Mutational analysis of a nanobody against an RNA recognition motif

The surface covered by the binder lies on an RNA recognition motif and comprises one helix, the loops at either end of it, and nearby residues from a second helix and from strands. It mixes hydrophobic side chains with polar and acidic ones. The binder is a 117-residue nanobody, numbered sequentially along its chain and not by an antibody scheme. All structures and effects on binding are computational judgments drawn from predicted interfaces, and none is measured.

Target sequence: MQENNKLYVGNLPYTIDDDALANLFAGIEGVEVAEAKVIIDKFSGRSKGFGFVTVANDEMAQVAITAMNGKEVEGREIVVNIAKPMTNRDDRRPSGGGRQNYGRTYR

Starting nanobody sequence: QVQLVESGGGLVQAGGSLRLSCAASGITVSDSTMAWYRQDPGKQRALVARIFLDGRTKYDDSVKGRFTISRDNAKNTVHLQMNSLKPEDTAVYYCNAIDYDRLRDYWGQGTQVTVSS

Folding the sequences together gives this model.
Amino acid sequence: MQENNKLYVGNLPYTIDDDALANLFAGIEGVEVAEAKVIIDKFSGRSKGFGFVTVANDEMAQVAITAMNGKEVEGREIVVNIAKPMTNRDDRRPSGGGRQNYGRTYR
Amino acid sequence: QVQLVESGGGLVQAGGSLRLSCAASGITVSDSTMAWYRQDPGKQRALVARIFLDGRTKYDDSVKGRFTISRDNAKNTVHLQMNSLKPEDTAVYYCNAIDYDRLRDYWGQGTQVTVSS
């Protein structure tokens, strides 16, 4: 079973950088941070307002979610949840292996 | 505007004591996770002690039993009591505050501690 220890963190203030994001989560009792990255728009260099935090294990990820998810910061709710790996991207192609949901072809 | 001002550093003989203070303005110490970090030349800052929102503490192994972090909520100040000082405790010490209401952390300017043998 793969450990779910990478967190998506959304709706962040645009002033947060990687180090501040790491520190925010390290300041939660019971959480050990391995890595934190704020996603940056490479063209503008500006934060996109979200990032990822990797913690030591899935138990610590749940502690972090409980402490931080839904927290209201300056009129907005931050989002913290398990980052989902990309799966089934091939299912998003338009025809889906020759089958499509428009009824004339597959009614 | 948030400001953290460290004081209490200086020169002390090995075996001696110092008490560092971090006076905060613009944030409330009792509502913040507070920490002391140290920085050696050419190295990244390293955690020395942290006091969490619920009052529990964490220490680097090298300082356990010798250093104590505490809050003084009436003065909006965090302290680091440094006992049984050793030459290897020589570093610049920084106060750090995590403000969960603003979702930011803040740093002081640092205070030098020098322990002579």

In the starting model, the nanobody's CDR1 and CDR2 meet target Gly27 and the loop after it, while framework Tyr37 forms a hydrogen bond with target Asn23. CDR3 lies along the helix and extends toward target Pro13, Met68 and Val73. Mutated positions all belong to the nanobody. Each trial is built on and compared with the working design, meaning the best design up to that point.

The first trial changes Leu103 to His in CDR3. All told, this variant is predicted to bind the target far more weakly. Leu103 rests against target Pro13, Leu24, Val73 and Ile78, all of them nonpolar, whereas the His variant has no reliable docking position. A polar imidazole is probably a poor match for a patch whose side chains offer it no hydrogen bond partner. The starting sequence remains the working design.

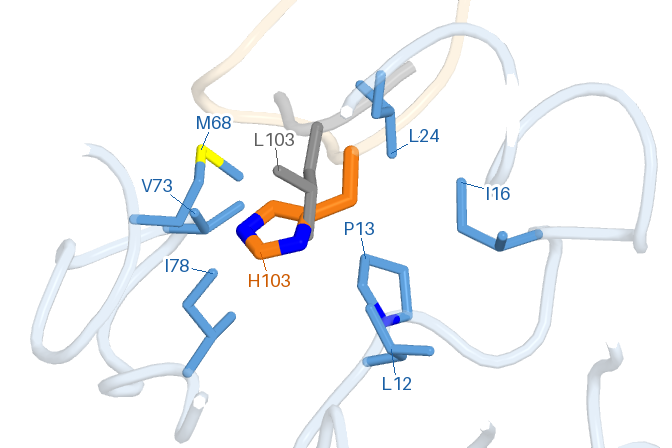
Leu103 to His near target Pro13, Leu24, Val73 and Ile78, with the old side chain in gray, the new one in orange and target residues in blue. Only one of the repeated predictions is pictured each time, with dashes for its possible hydrogen bonds; the text follows the consensus of the predictions, so the two can differ.

The next trial changes Asp101 to Ile, also in CDR3. For this variant, the predicted affinity declines sharply, and the mutation is dropped. Asp101 only grazes target Val73, yet with Ile the complex cannot be modelled with confidence. So slight a contact does not explain the loss, although the aspartate may help to shape the loop.

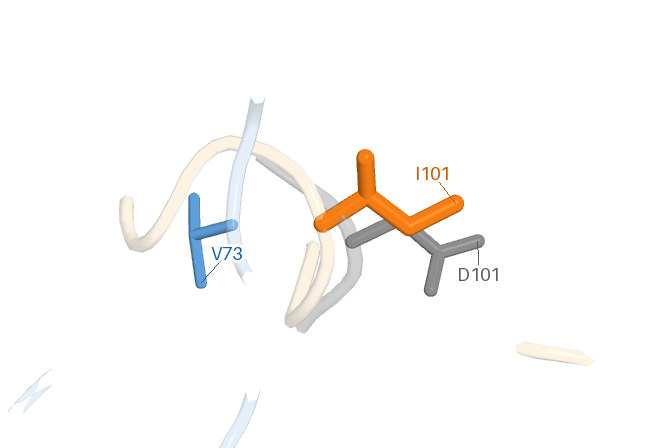
Asp101 to Ile, shown with target Val73.

In CDR2, a trial changes Phe52 to Ile. The variant's affinity is estimated to be far lower than that of the working design. The Phe52 ring lies over target Gly27, Ile28 and Glu29, where the helix gives way to a loop, and no dependable arrangement emerges with Ile. Glycine leaves the backbone exposed, and a flat ring plausibly covers it better than a branched aliphatic group does.

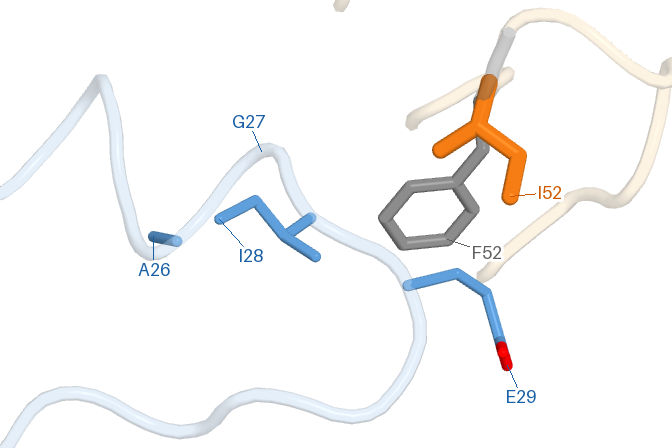
Phe52 to Ile, shown with target Gly27, Ile28 and Glu29.

Another trial changes Phe52 to Asn. Once this mutation is made, the binder is expected to grip the target far more loosely than the working design does. The ring's contacts with target Gly27 through Glu29 again give way to an uncertain placement. Since neither a hydrophobic nor a polar replacement serves, the size and flatness of the ring seem to matter. Phe52 stays.

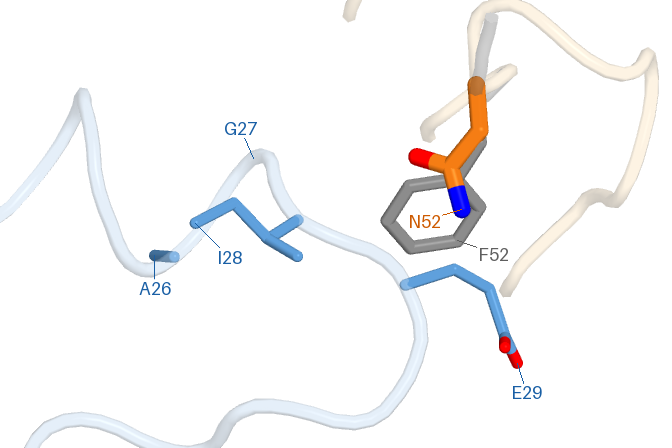
Phe52 to Asn, shown with target Ala26, Gly27, Ile28 and Glu29.

Consider next Arg102 to Gly in CDR3, which is predicted to worsen binding greatly. Arg102 makes only marginal contact with target Val73 and Glu74, and the Gly variant has no well-defined bound state. The contacts say little about the cause. Glycine may make the loop too flexible, or the loss of a positive charge near Glu74 may be costly. The arginine is retained.

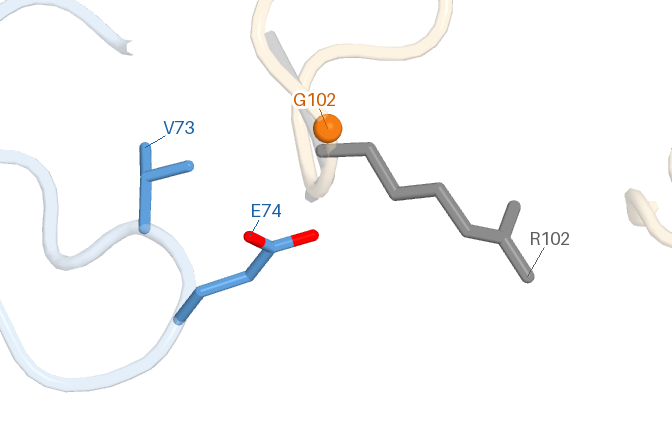
Arg102 to Gly, shown with target Val73 and Glu74.

Changing Tyr100 to Asn in CDR3 yields a binder that is predicted to grip the target far less firmly than the working design. Tyr100 forms hydrogen bonds with the backbone of target Leu24 and Gly27 while leaning on Leu24, Met68 and Lys71. The Asn variant cannot be placed reliably. Asparagine can form hydrogen bonds, but it probably lacks the reach and nonpolar area to do both jobs, and it is not adopted.

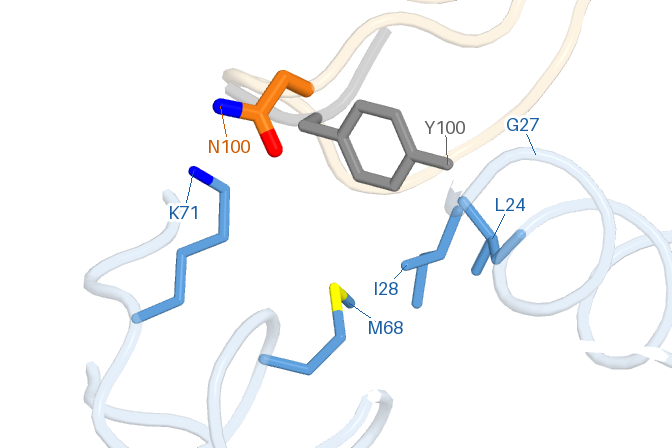
Tyr100 to Asn, shown with target Leu24, Gly27, Met68 and Lys71.

The following trial pairs two CDR3 mutations, Ile98 to Leu and Arg104 to Lys. All told, the variant is computed to bind far more weakly. Ile98 sits against target Asn23 and Leu24, and Arg104 just brushes Leu24. Both replacements keep the chemical character of the original, yet the modelled complex becomes uncertain. The loss cannot be assigned to either mutation, and the working design is unchanged.

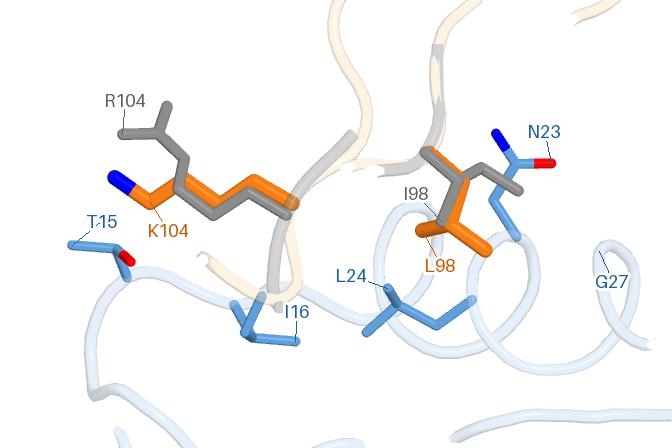
Ile98 to Leu and Arg104 to Lys, shown with target Ile16, Asn23 and Leu24.

A further trial changes Leu103 to Gly. For this variant, the modelled affinity falls steeply, so it is set aside. Glycine removes the side chain that meets target Pro13, Leu24, Val73 and Ile78, and no trustworthy binding geometry remains. Together with the His result, this suggests that the patch needs to be covered by nonpolar bulk.

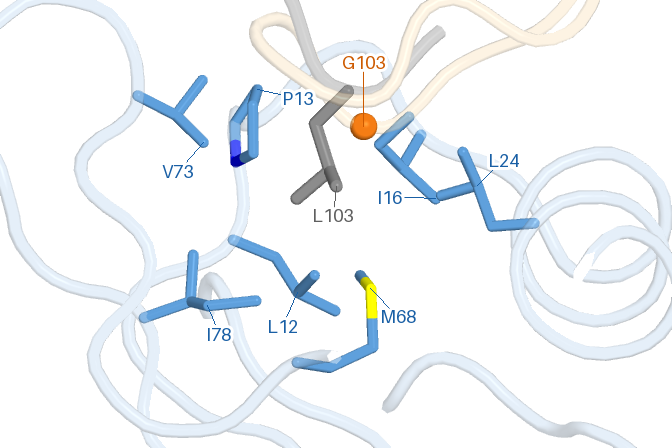
Leu103 to Gly, shown with target Pro13, Leu24, Val73 and Ile78.

The next trial changes Leu103 to Phe. The variant's affinity is estimated to be higher than that of the working design. Phe103 keeps the leucine's contacts with target Pro13, Leu24, Val73 and Ile78 and also reaches Leu12, Ile16 and Met68. The larger side chain appears to fill a hydrophobic pocket that leucine occupies only in part. Histidine is also aromatic, so the gain likely depends on the ring being nonpolar. Phe103 enters the working design.

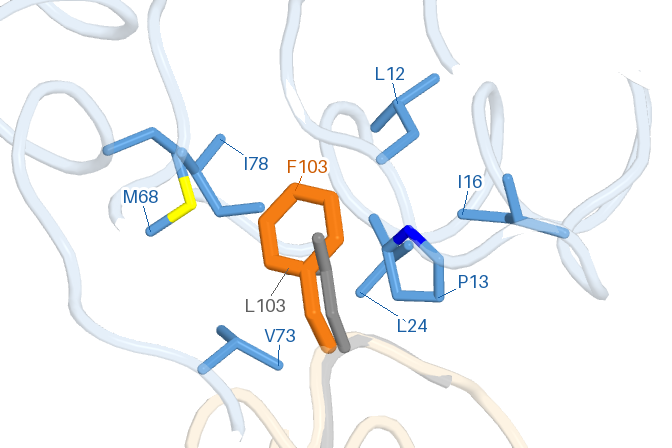
Leu103 to Phe, shown with target Leu12, Pro13, Ile16, Leu24, Met68, Val73 and Ile78.

Another CDR3 trial changes Asp105 to Glu. With this mutation made, the binder is expected to hold the target far more loosely than the working design does. Asp105 touches target Ala20 and forms a hydrogen bond with Asn23, while the Glu variant lacks a convincing bound position. The charge is the same, so the extra methylene may be hard to accommodate among these neighbors. The working design keeps Asp105 at this stage.

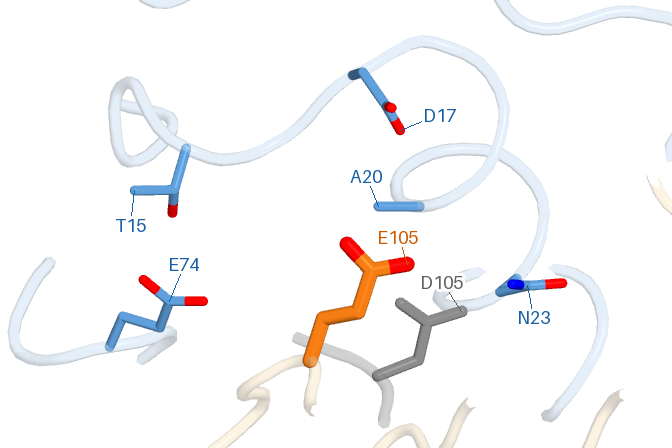
Asp105 to Glu, shown with target Asp17, Ala20 and Asn23.

Consider now Ile98 to Leu together with Asp105 to Glu, which is predicted to improve binding. Leu98 meets target Asn23 and Leu24, as Ile98 does. Glu105 preserves the contact with Ala20 and the hydrogen bond to Asn23, and now also lies against Asn23. This variant differs from the preceding one only at position 98, so the effect of Glu105 depends on that residue. Both side chains meet Asn23, and moving the branch point at 98 may leave room for the longer acid, though the contacts do not establish this. Leu98 is never tested alone on the working design, and the two mutations are carried forward as a pair.

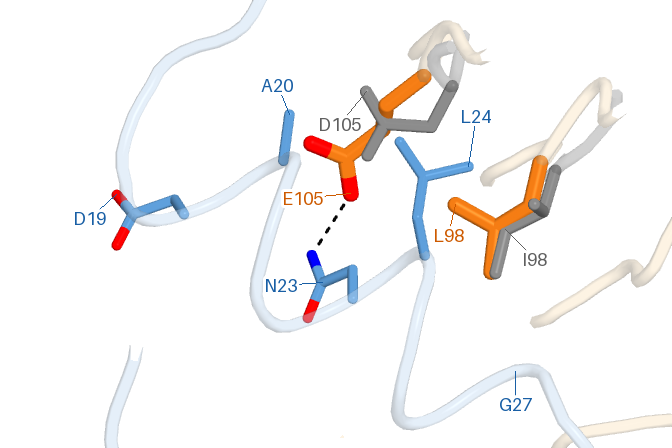
Ile98 to Leu and Asp105 to Glu, shown with target Ala20, Asn23 and Leu24.

Changing Tyr100 to Gly yields a binder that is modelled to grip far less firmly than the working design. Without the side chain, nothing at this position can supply tyrosine's hydrogen bonds to the backbone of target Leu24 and Gly27 or its packing with Leu24, Met68 and Lys71. The docking becomes unreliable, as it does with Asn, which supports an anchoring role for the whole phenolic group. Tyr100 is kept.

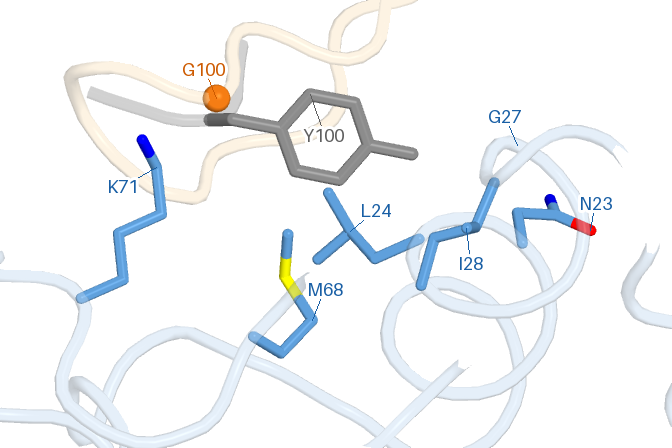
Tyr100 to Gly, shown with target Leu24, Gly27, Met68 and Lys71.

The next trial combines Arg50 to Glu in CDR2 with Glu105 to Leu in CDR3. All told, this variant is predicted to bind far more weakly. Arg50 lies against target Gly27 and Glu105 engages Ala20 and Asn23, but the double mutant has no secure placement. Glu50 would bring negative charge toward an acidic surface, and the Leu105 side chain cannot form a hydrogen bond with Asn23. Either could be responsible, and neither is taken forward.

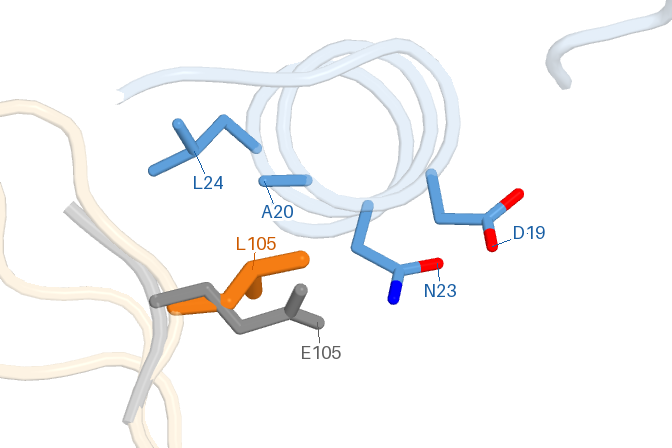
Glu105 to Leu, shown with target Asp19, Ala20, Asn23 and Leu24.

Back in CDR2, a trial changes Asp54 to Ser. For this variant, the computed affinity improves. Asp54 places a negative charge close to target Glu29, whereas Ser54 forms a hydrogen bond with that glutamate. The gain probably comes from exchanging a repulsion for a favorable polar contact, although the trial does not separate the two contributions. Ser54 joins the working design.

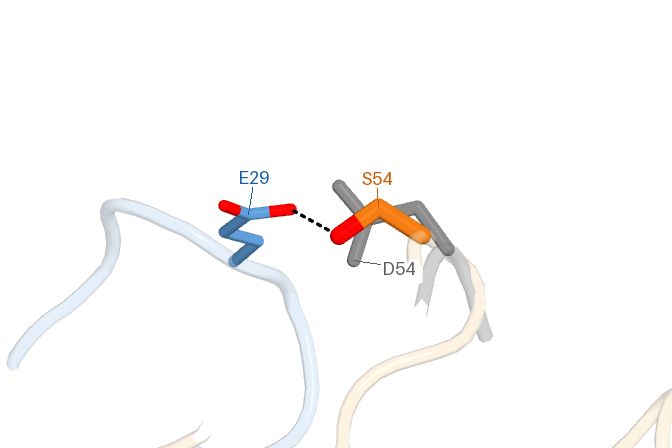
Asp54 to Ser, shown with target Glu29.

Another trial changes Glu105 to Lys. The variant's affinity is estimated to be far below that of the working design. Glu105 rests on target Ala20 and Asn23 and forms a hydrogen bond with the latter, while the Lys variant yields no credible complex. Lysine cannot accept a hydrogen bond through its side chain, which may be what this position requires. The result also suggests that adding positive charge is not enough, even near target Asp19. Glu105 remains.

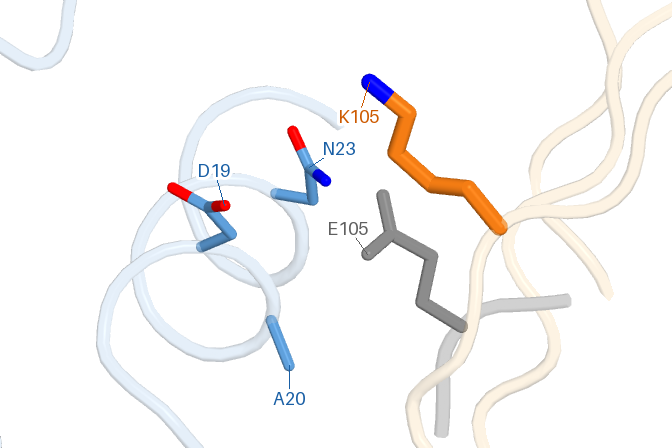
Glu105 to Lys, shown with target Asp19, Ala20 and Asn23.

A further trial pairs Thr33 to Asn in CDR1 with Phe103 to Val in CDR3. Once both are made, the binder is expected to grip far more loosely than the working design does. Thr33 touches target Gly27 and forms a hydrogen bond with its backbone, and Phe103 fills the pocket around Leu24 and Val73. The variant's position on the target is left unresolved. Valine is probably too small for the pocket, but Asn33 could also disturb the backbone contact, so the cause is not isolated. Both mutations are discarded.

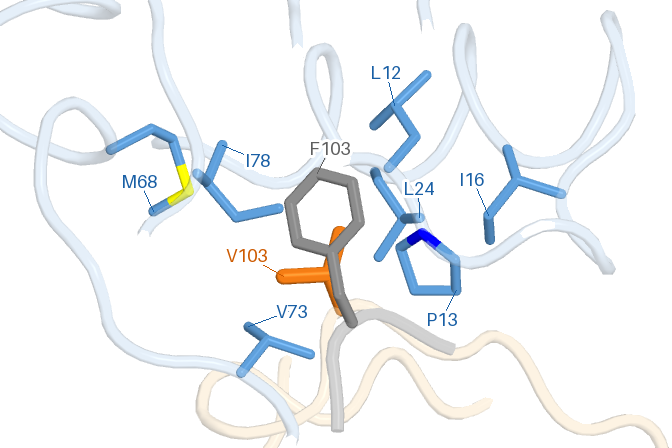
Phe103 to Val, shown with target Leu12, Pro13, Ile16, Leu24, Met68, Val73 and Ile78.

The best design overall carries Asp54 to Ser, Ile98 to Leu, Leu103 to Phe and Asp105 to Glu. It is predicted to bind far better than the starting nanobody, and its interface is modelled with confidence. In this model the unmutated Arg104 also forms a salt bridge with target Glu74.

Final nanobody sequence: QVQLVESGGGLVQAGGSLRLSCAASGITVSDSTMAWYRQDPGKQRALVARIFLSGRTKYDDSVKGRFTISRDNAKNTVHLQMNSLKPEDTAVYYCNALDYDRFREYWGQGTQVTVSS

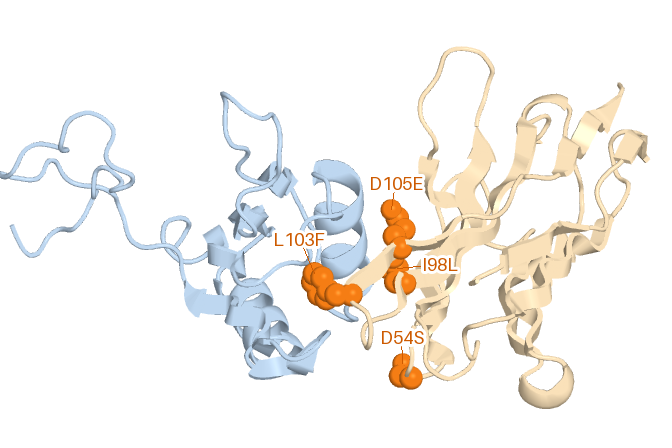
The whole final complex, with the target in pale blue, the nanobody in pale orange and the side chains that differ from the start as orange spheres.

Against this target, the predictions favor a large nonpolar ring at binder position 103, filling the pocket formed by target Leu12, Pro13, Ile16, Leu24, Met68, Val73 and Ile78. They favor Tyr100 and Phe52 around target Gly27, the former combining backbone hydrogen bonds with packing and the latter providing a flat cover. Beside target Glu29, they prefer a neutral hydrogen bond donor at 54, alongside the salt bridge from binder Arg56. At target Asn23, they favor an acid at 105 matched to the hydrophobic residue at 98, with Glu succeeding only in the company of Leu. Binder Thr33, Tyr37, Arg50 and Arg104 contribute further contacts, though none is tested singly. The predictions argue against small or polar residues at 103, loss of the ring at 52 or 100, a negative charge at 54 and Lys at 105. They also favor retaining Asp101 and Arg102, where the replacements tried are costly despite only slight contact with the target.